# Design review: a minibinder against ZnuA

The starting design was an 83-residue helical minibinder modelled against ZnuA, the high-affinity zinc uptake system protein of Gammaproteobacteria. All structures and outcomes here were predicted by computation, and none was measured.

Target sequence: MAEQSDKIKAQLAPFKEKGFFVFHDAYGYFNDAYGLKQMGYFTINPLVAPGAKTLAHIKEEIAEHRVNCLFAEPQFTPKVIESLAKGTAVNVGRLDPIGDGVELGANSYANFLQATADSYAQCLSK

Starting design: HNLTFEEIKIIRYFENEIRFAEQAIIEITRMIKKVKKAKKKAKSKKLKAELQEREDILEQNLYYSKKQRFIHERQLELFLASL

The binder's second helix lay across several target loops. Its residues 60 to 68 met the target's H24, D25 and I44 to V48, while its residues 70 to 82 mainly followed the target from P97 to F112. The first helix added I10, Y13 and F14, against the target's Y29 and Y109. Each variant was made from the working design, the best one up to that point.

## The Y109 patch and the I98 loop

The first variant was I10→S + F79→K. The binder's I10 had rested against target Y29, and its F79 against target M1 and Y109. In a word, the predicted result was worse. S10 made no lasting contact, and K79 kept only Y109. The polar replacements probably covered these tyrosines less well, although binder F14 now reached Y29.

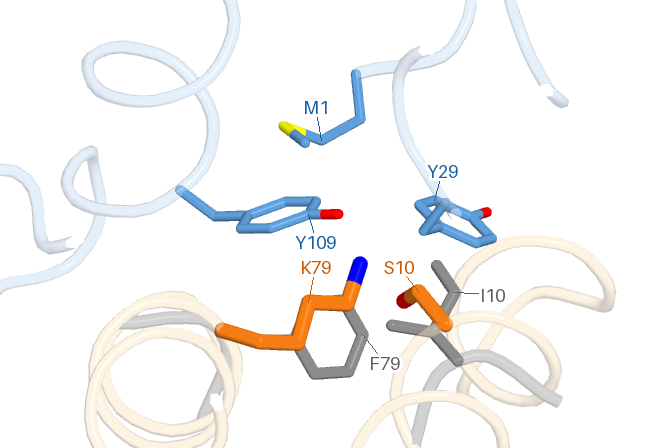
I10→S + F79→K near target M1, Y29 and Y109, with old side chains gray, new ones orange and target residues blue. Dashes in these pictures mark polar contacts in a single prediction; the description keeps to bonds found in a majority of the models.

I71→Y + R74→K + A81→R changed the second helix. I71 had touched target H24, A26 and P97, R74 had hydrogen-bonded to the backbone of target I98, G99 and V102, and A81 had met target L104 and G105. Following these swaps, the target was expected to be bound far worse than by the working design. No reliable placement emerged. Crowding at 71 or 81 and the loss of arginine's branched head were all plausible causes.

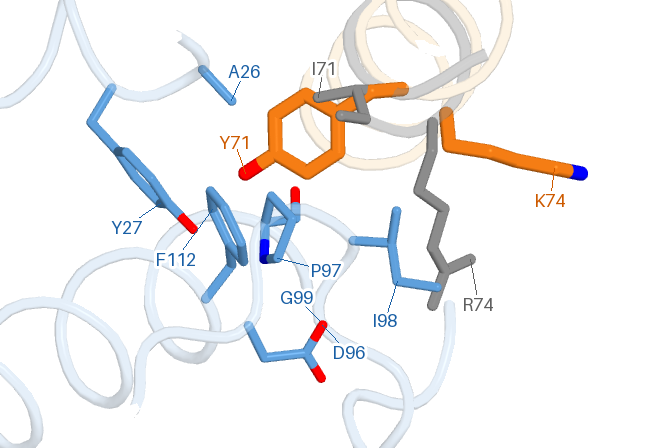
I71→Y and R74→K laid onto the earlier pose, near target A26, P97, I98 and G99.

F14→L + R74→K + L78→W combined the same lysine with changes to F14, which had touched target Y109, and L78, which had sat among target V102, S108 and F112. Versus the working design, it was predicted to bind far worse. Its position was uncertain. The lysine was again suspect, though tryptophan may also have been too bulky.

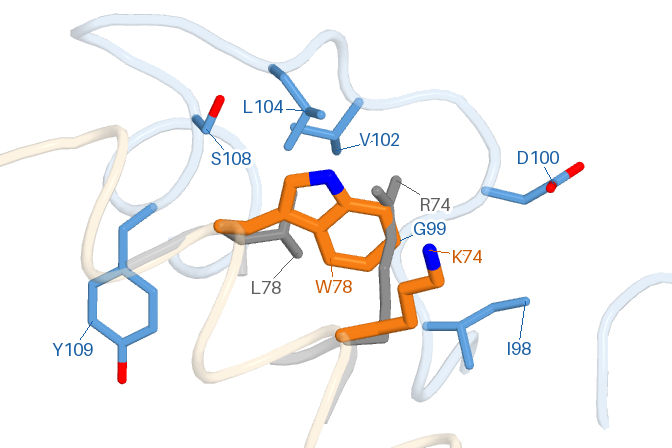
L78→W and R74→K overlaid on the earlier pose, beside target I98, V102, S108 and Y109.

F70→L + I71→V + R74→K shortened residues that had together covered target H24, A26 and the loop around I98. Computed affinity stood far below that of the working design. With no dependable complex to inspect, one could only infer that the smaller side chains left this patch poorly covered.

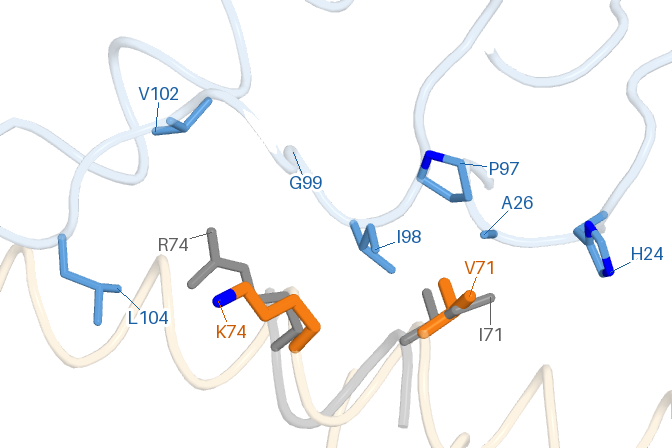
I71→V and R74→K with target H24, A26, P97 and I98.

N61→T + L78→P + F79→L altered a glancing contact with target I44 and the hydrophobic pair facing target V102, Y109 and F112. The prediction, in short, was far worse. The binder found no convincing position. Proline lacks the backbone NH that a helix needs, so it may have distorted this end of the binder.

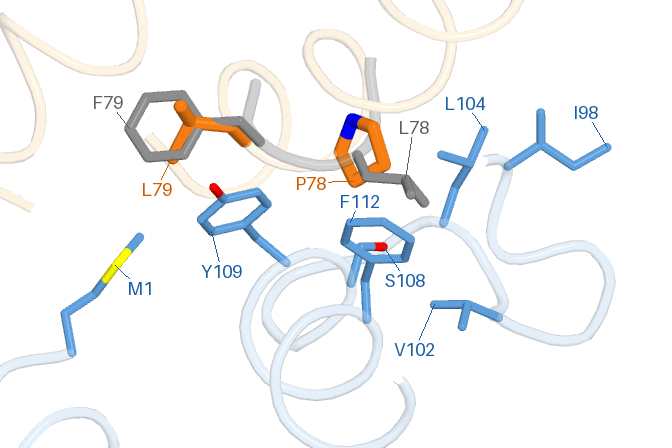
L78→P and F79→L laid onto the earlier pose, near target M1, V102, Y109 and F112.

R74→Q + Q75→A + F79→L replaced the arginine beside target I98, the ring on target Y109, and binder Q75, which had hydrogen-bonded to the backbone of target A26 and P97. After these swaps, modelled binding was far weaker. The placement was unreliable, perhaps because neighbouring side chains that held the target's backbone had changed together.

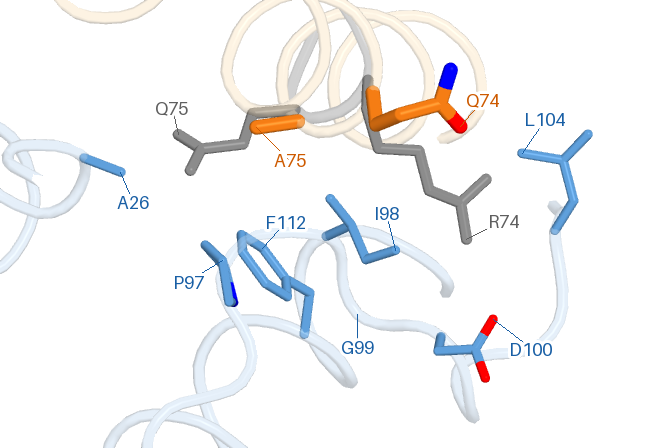
R74→Q and Q75→A beside target A26, P97, I98 and F112.

I71→Y + S82→F enlarged both the residue over target H24, A26 and P97 and the serine that had hydrogen-bonded to the backbone of target G105, A106, S108 and Y109. Against the working design, still the starting sequence, it was predicted to bind far worse. No trustworthy arrangement appeared. Phenylalanine cannot make serine's side-chain hydrogen bonds, and either ring may have lacked room.

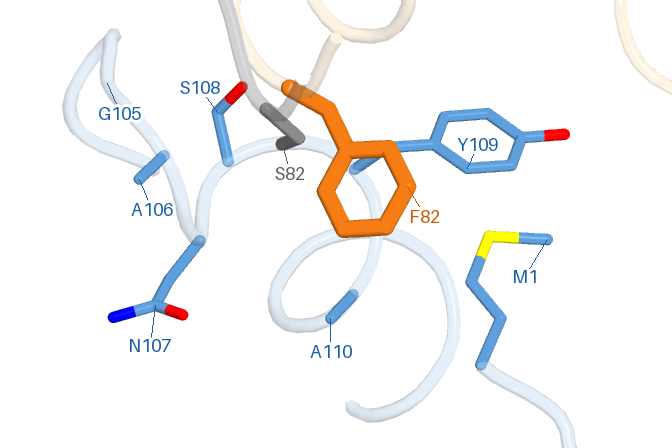
S82→F with target G105, A106, S108 and Y109.

## The I44 loop and the L104 patch

Q60→T + F79→H changed residues at opposite ends of the interface, which had touched target V48 at one end and M1 and Y109 at the other. Predicted affinity rose above that of the working design, and both swaps were carried forward. T60 lay against target I44, H79 retained Y109, and binder I10 also reached Y109. Threonine's methyl group may have suited I44, while histidine kept a flat ring beside the tyrosine. Neither swap was tested alone.

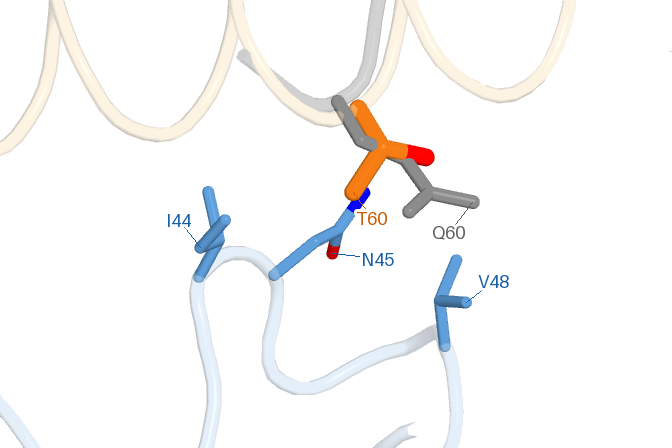
Q60→T beside target I44, N45 and V48.

In N61→E + E77→Q + L78→F, the old asparagine had grazed target I44, the glutamate had touched target L104, and the leucine had met target V102, S108 and F112. The computed verdict was better, and this became the working design. E61 made no stable contact and Q77 stayed on L104. F78 kept leucine's partners and added target I98, G99, L104 and Y109, suggesting a better-filled hollow, though its contribution was not isolated. Binder E53 gained a salt bridge to target K53, while binder R74 and Q75 lost some hydrogen bonds to the target's backbone.

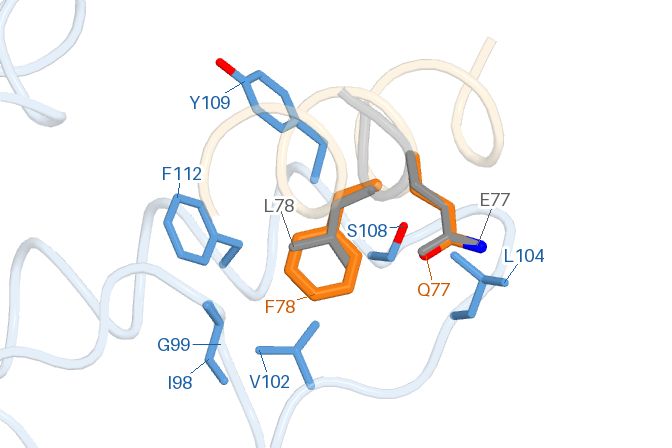
L78→F and E77→Q among target V102, L104, Y109 and F112.

T60→I + R74→A + A81→R replaced residues that now touched target T43 and I44, I98, and G105, respectively. With these swaps, the target was expected to be bound far worse. The complex could not be placed with confidence. Alanine may have uncovered I98, or arginine at 81 may have crowded the loop at G105.

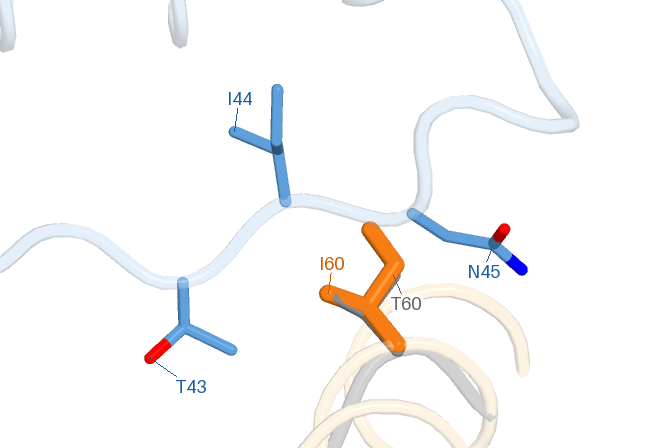
T60→I laid onto the earlier pose, near target T43, I44 and N45.

E53→A + Y64→F removed the partner of target K53 and the hydroxyl of Y64, a residue that had touched target H24, Y41 and T43 and hydrogen-bonded to the backbone of D25. Relative to the working design, predicted binding was far worse. A53 made no lasting contact, and F64 shifted to target F23 and I44. Either lost polar interaction could have helped position the helix.

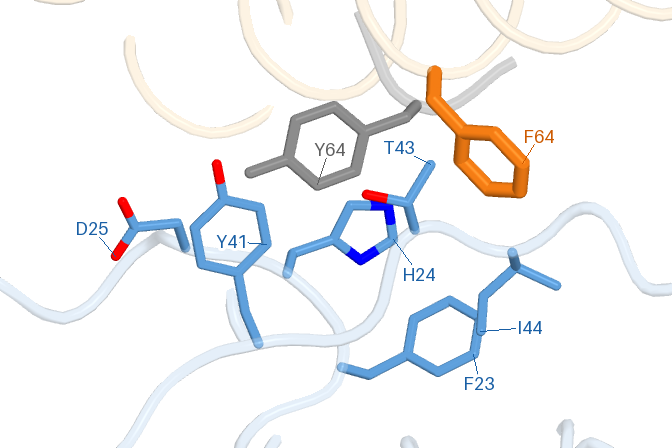
Y64→F with target F23, H24, D25, Y41, T43 and I44.

Y63→F + Y64→N + Q77→S changed that tyrosine again, along with Q77 on target L104 and Y63, which had touched target N45 and P46 and hydrogen-bonded to target Q75. Modelled affinity fell far below that of the working design. F63 kept N45 and P46 without the hydrogen bond, N64 reached only T43, S77 scarcely met L104, and the salt bridge disappeared. Reduced coverage and lost polar contacts probably both contributed.

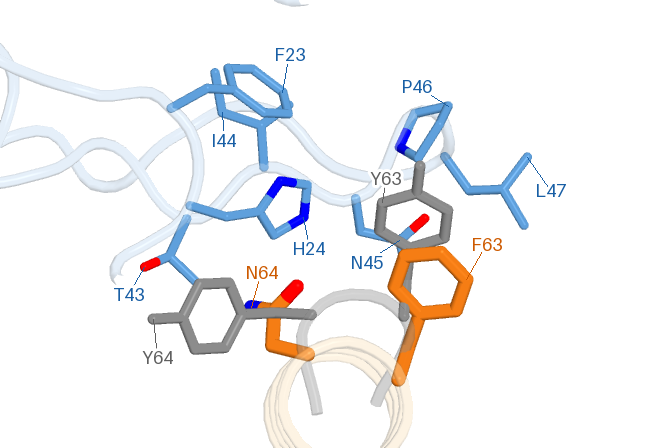
Y63→F and Y64→N near target H24, T43, N45 and P46.

## The H24 to Y29 stretch and its surroundings

Y13→D + Q77→Y altered the first helix where it met target Y29 and the second where it met target L104. Put briefly, the prediction was far worse. No credible placement resulted. Aspartate would be a poor substitute for a ring against Y29, although the larger residue at 77 could also have interfered.

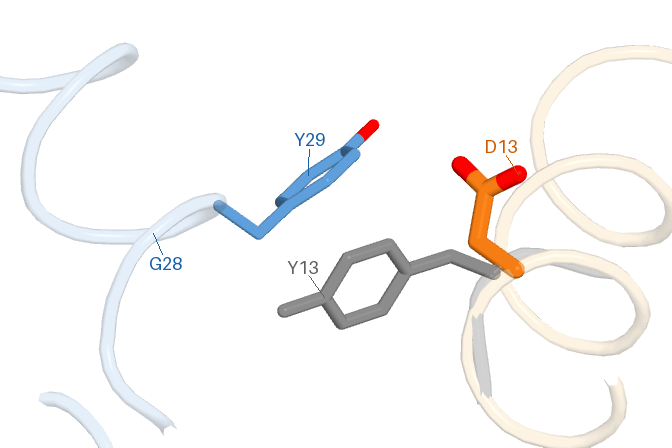
Y13→D overlaid on the earlier pose, beside target G28 and Y29.

K67→S + F70→V + H72→F changed residues lying against target H24, I98 and A26, respectively. Following these swaps, the target was predicted to be bound better, and all three entered the working design. S67 and F72 kept their partners, V70 only brushed I98, and binder R74 lost its hydrogen bond to that residue. These contacts did not explain the gain, though phenylalanine may have suited the nonpolar A26.

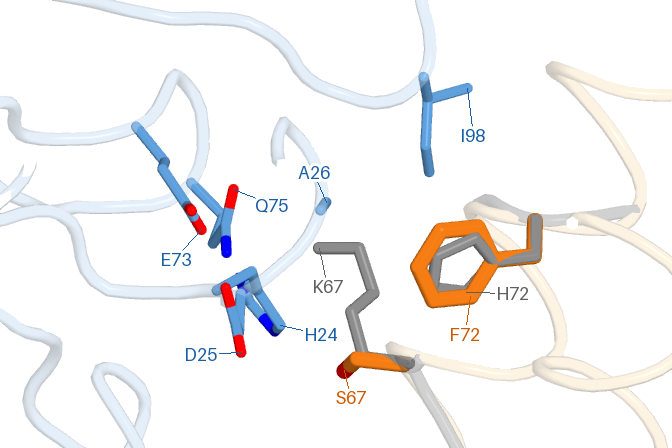
K67→S and H72→F near target H24, D25 and A26.

F72→Y + Q77→M added a hydroxyl to the ring on target A26 and replaced the glutamine on target L104. Versus the new working design, it was computed to bind far worse. Both contacts persisted, and Y72 hydrogen-bonded to the backbone of target D25. However, binder Y64 lost its own bond to D25 and its contact with target Y41, and the salt bridge went too. The binder's tyrosines may have competed for the same stretch of backbone.

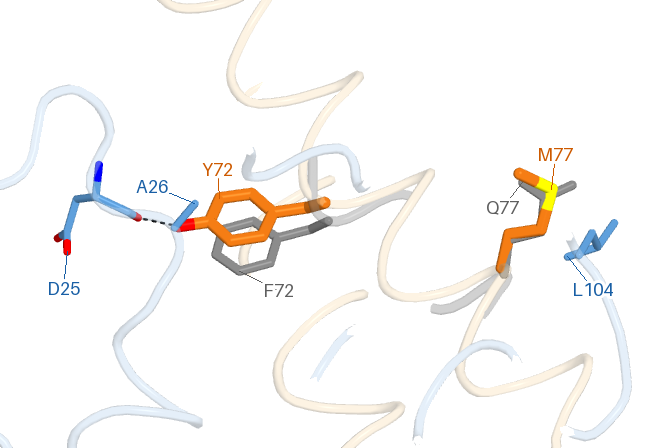
F72→Y + Q77→M with target D25, A26 and L104.

In E6→I + S67→Y, the old glutamate had skimmed target Y29 and the serine had touched target H24. Expected affinity stood far below that of the working design. I6 held no consistent contact. Y67 added target I98 and a hydrogen bond to target Q75, but binder E53, T60 and Y63 lost target K53, I44 and P46, respectively. The large ring may have levered that part of the helix away.

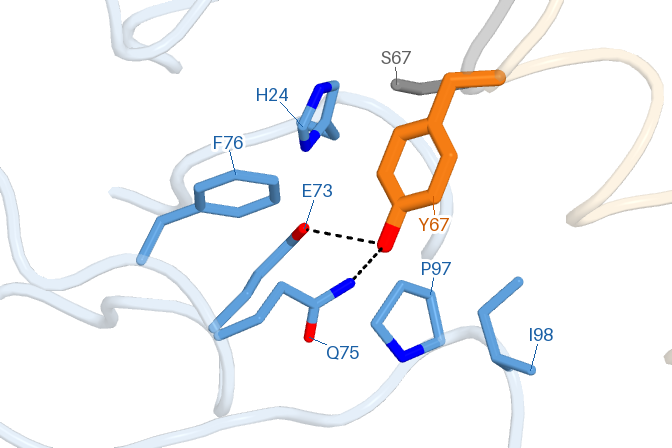
S67→Y beside target H24, Q75 and I98.

I71→R + S82→L replaced the isoleucine against target H24, P97 and I98 and the serine bonded to the backbone of target A106, S108 and Y109. In sum, it was predicted to be far worse. The binder took a different pose, with R71 hydrogen-bonded to the backbone of target D25 and L82 against target Y109 and F112. The earlier arrangement probably could not accommodate a charge at 71, a bulky nonpolar residue at 82, or both.

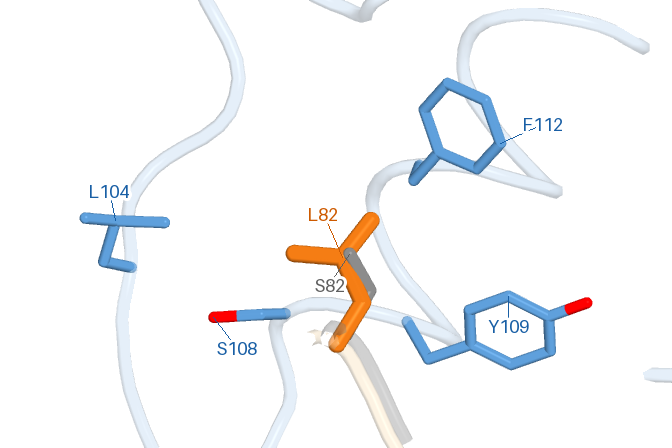
S82→L with the old binder laid onto the new pose, near target L104, S108, Y109 and F112.

## The whole interface

The best design carried Q60→T + N61→E + K67→S + F70→V + H72→F + E77→Q + L78→F + F79→H and was predicted to bind far better than the start, with a confidently modelled interface.

Final design: HNLTFEEIKIIRYFENEIRFAEQAIIEITRMIKKVKKAKKKAKSKKLKAELQEREDILETELYYSKSQRVIFERQLQFHLASL

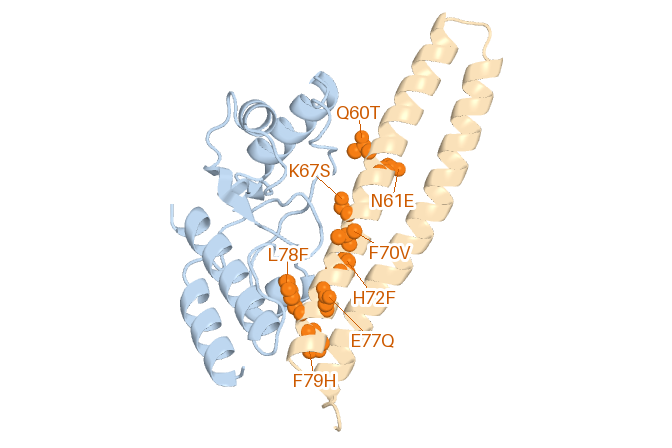
The final complex, with the target pale blue, the binder pale orange and side chains that differ from the start as orange spheres.

Swaps always came in groups, so preferences at single positions remained inferences. Along the target's P97 to F112 stretch, the predictions favored a binder with isoleucine at 71, glutamine at 75 and serine at 82 for hydrogen bonds to the target's backbone, phenylalanine in the hollow at 78, and histidine at 79. They also favored keeping R74: every variant without it fared far worse, even though the best design used it only to cover target I98.

Elsewhere on the binder, they favored an acid at 53 facing target K53, threonine at 60, tyrosines at 63 and 64, a small residue at 67, Q68 bonded to target D25, and phenylalanine at 72. The first helix kept hydrophobic or aromatic residues at 10, 13 and 14 against target Y29 and Y109.

The predictions disfavored variants with tyrosine at 67 or 72, a change of size or charge at 71, proline or tryptophan at 78, bulk at 81 or 82, or small polar residues at 10 or 13. They favored keeping the second helix seated along its whole length, from the target's K53 to its Y109.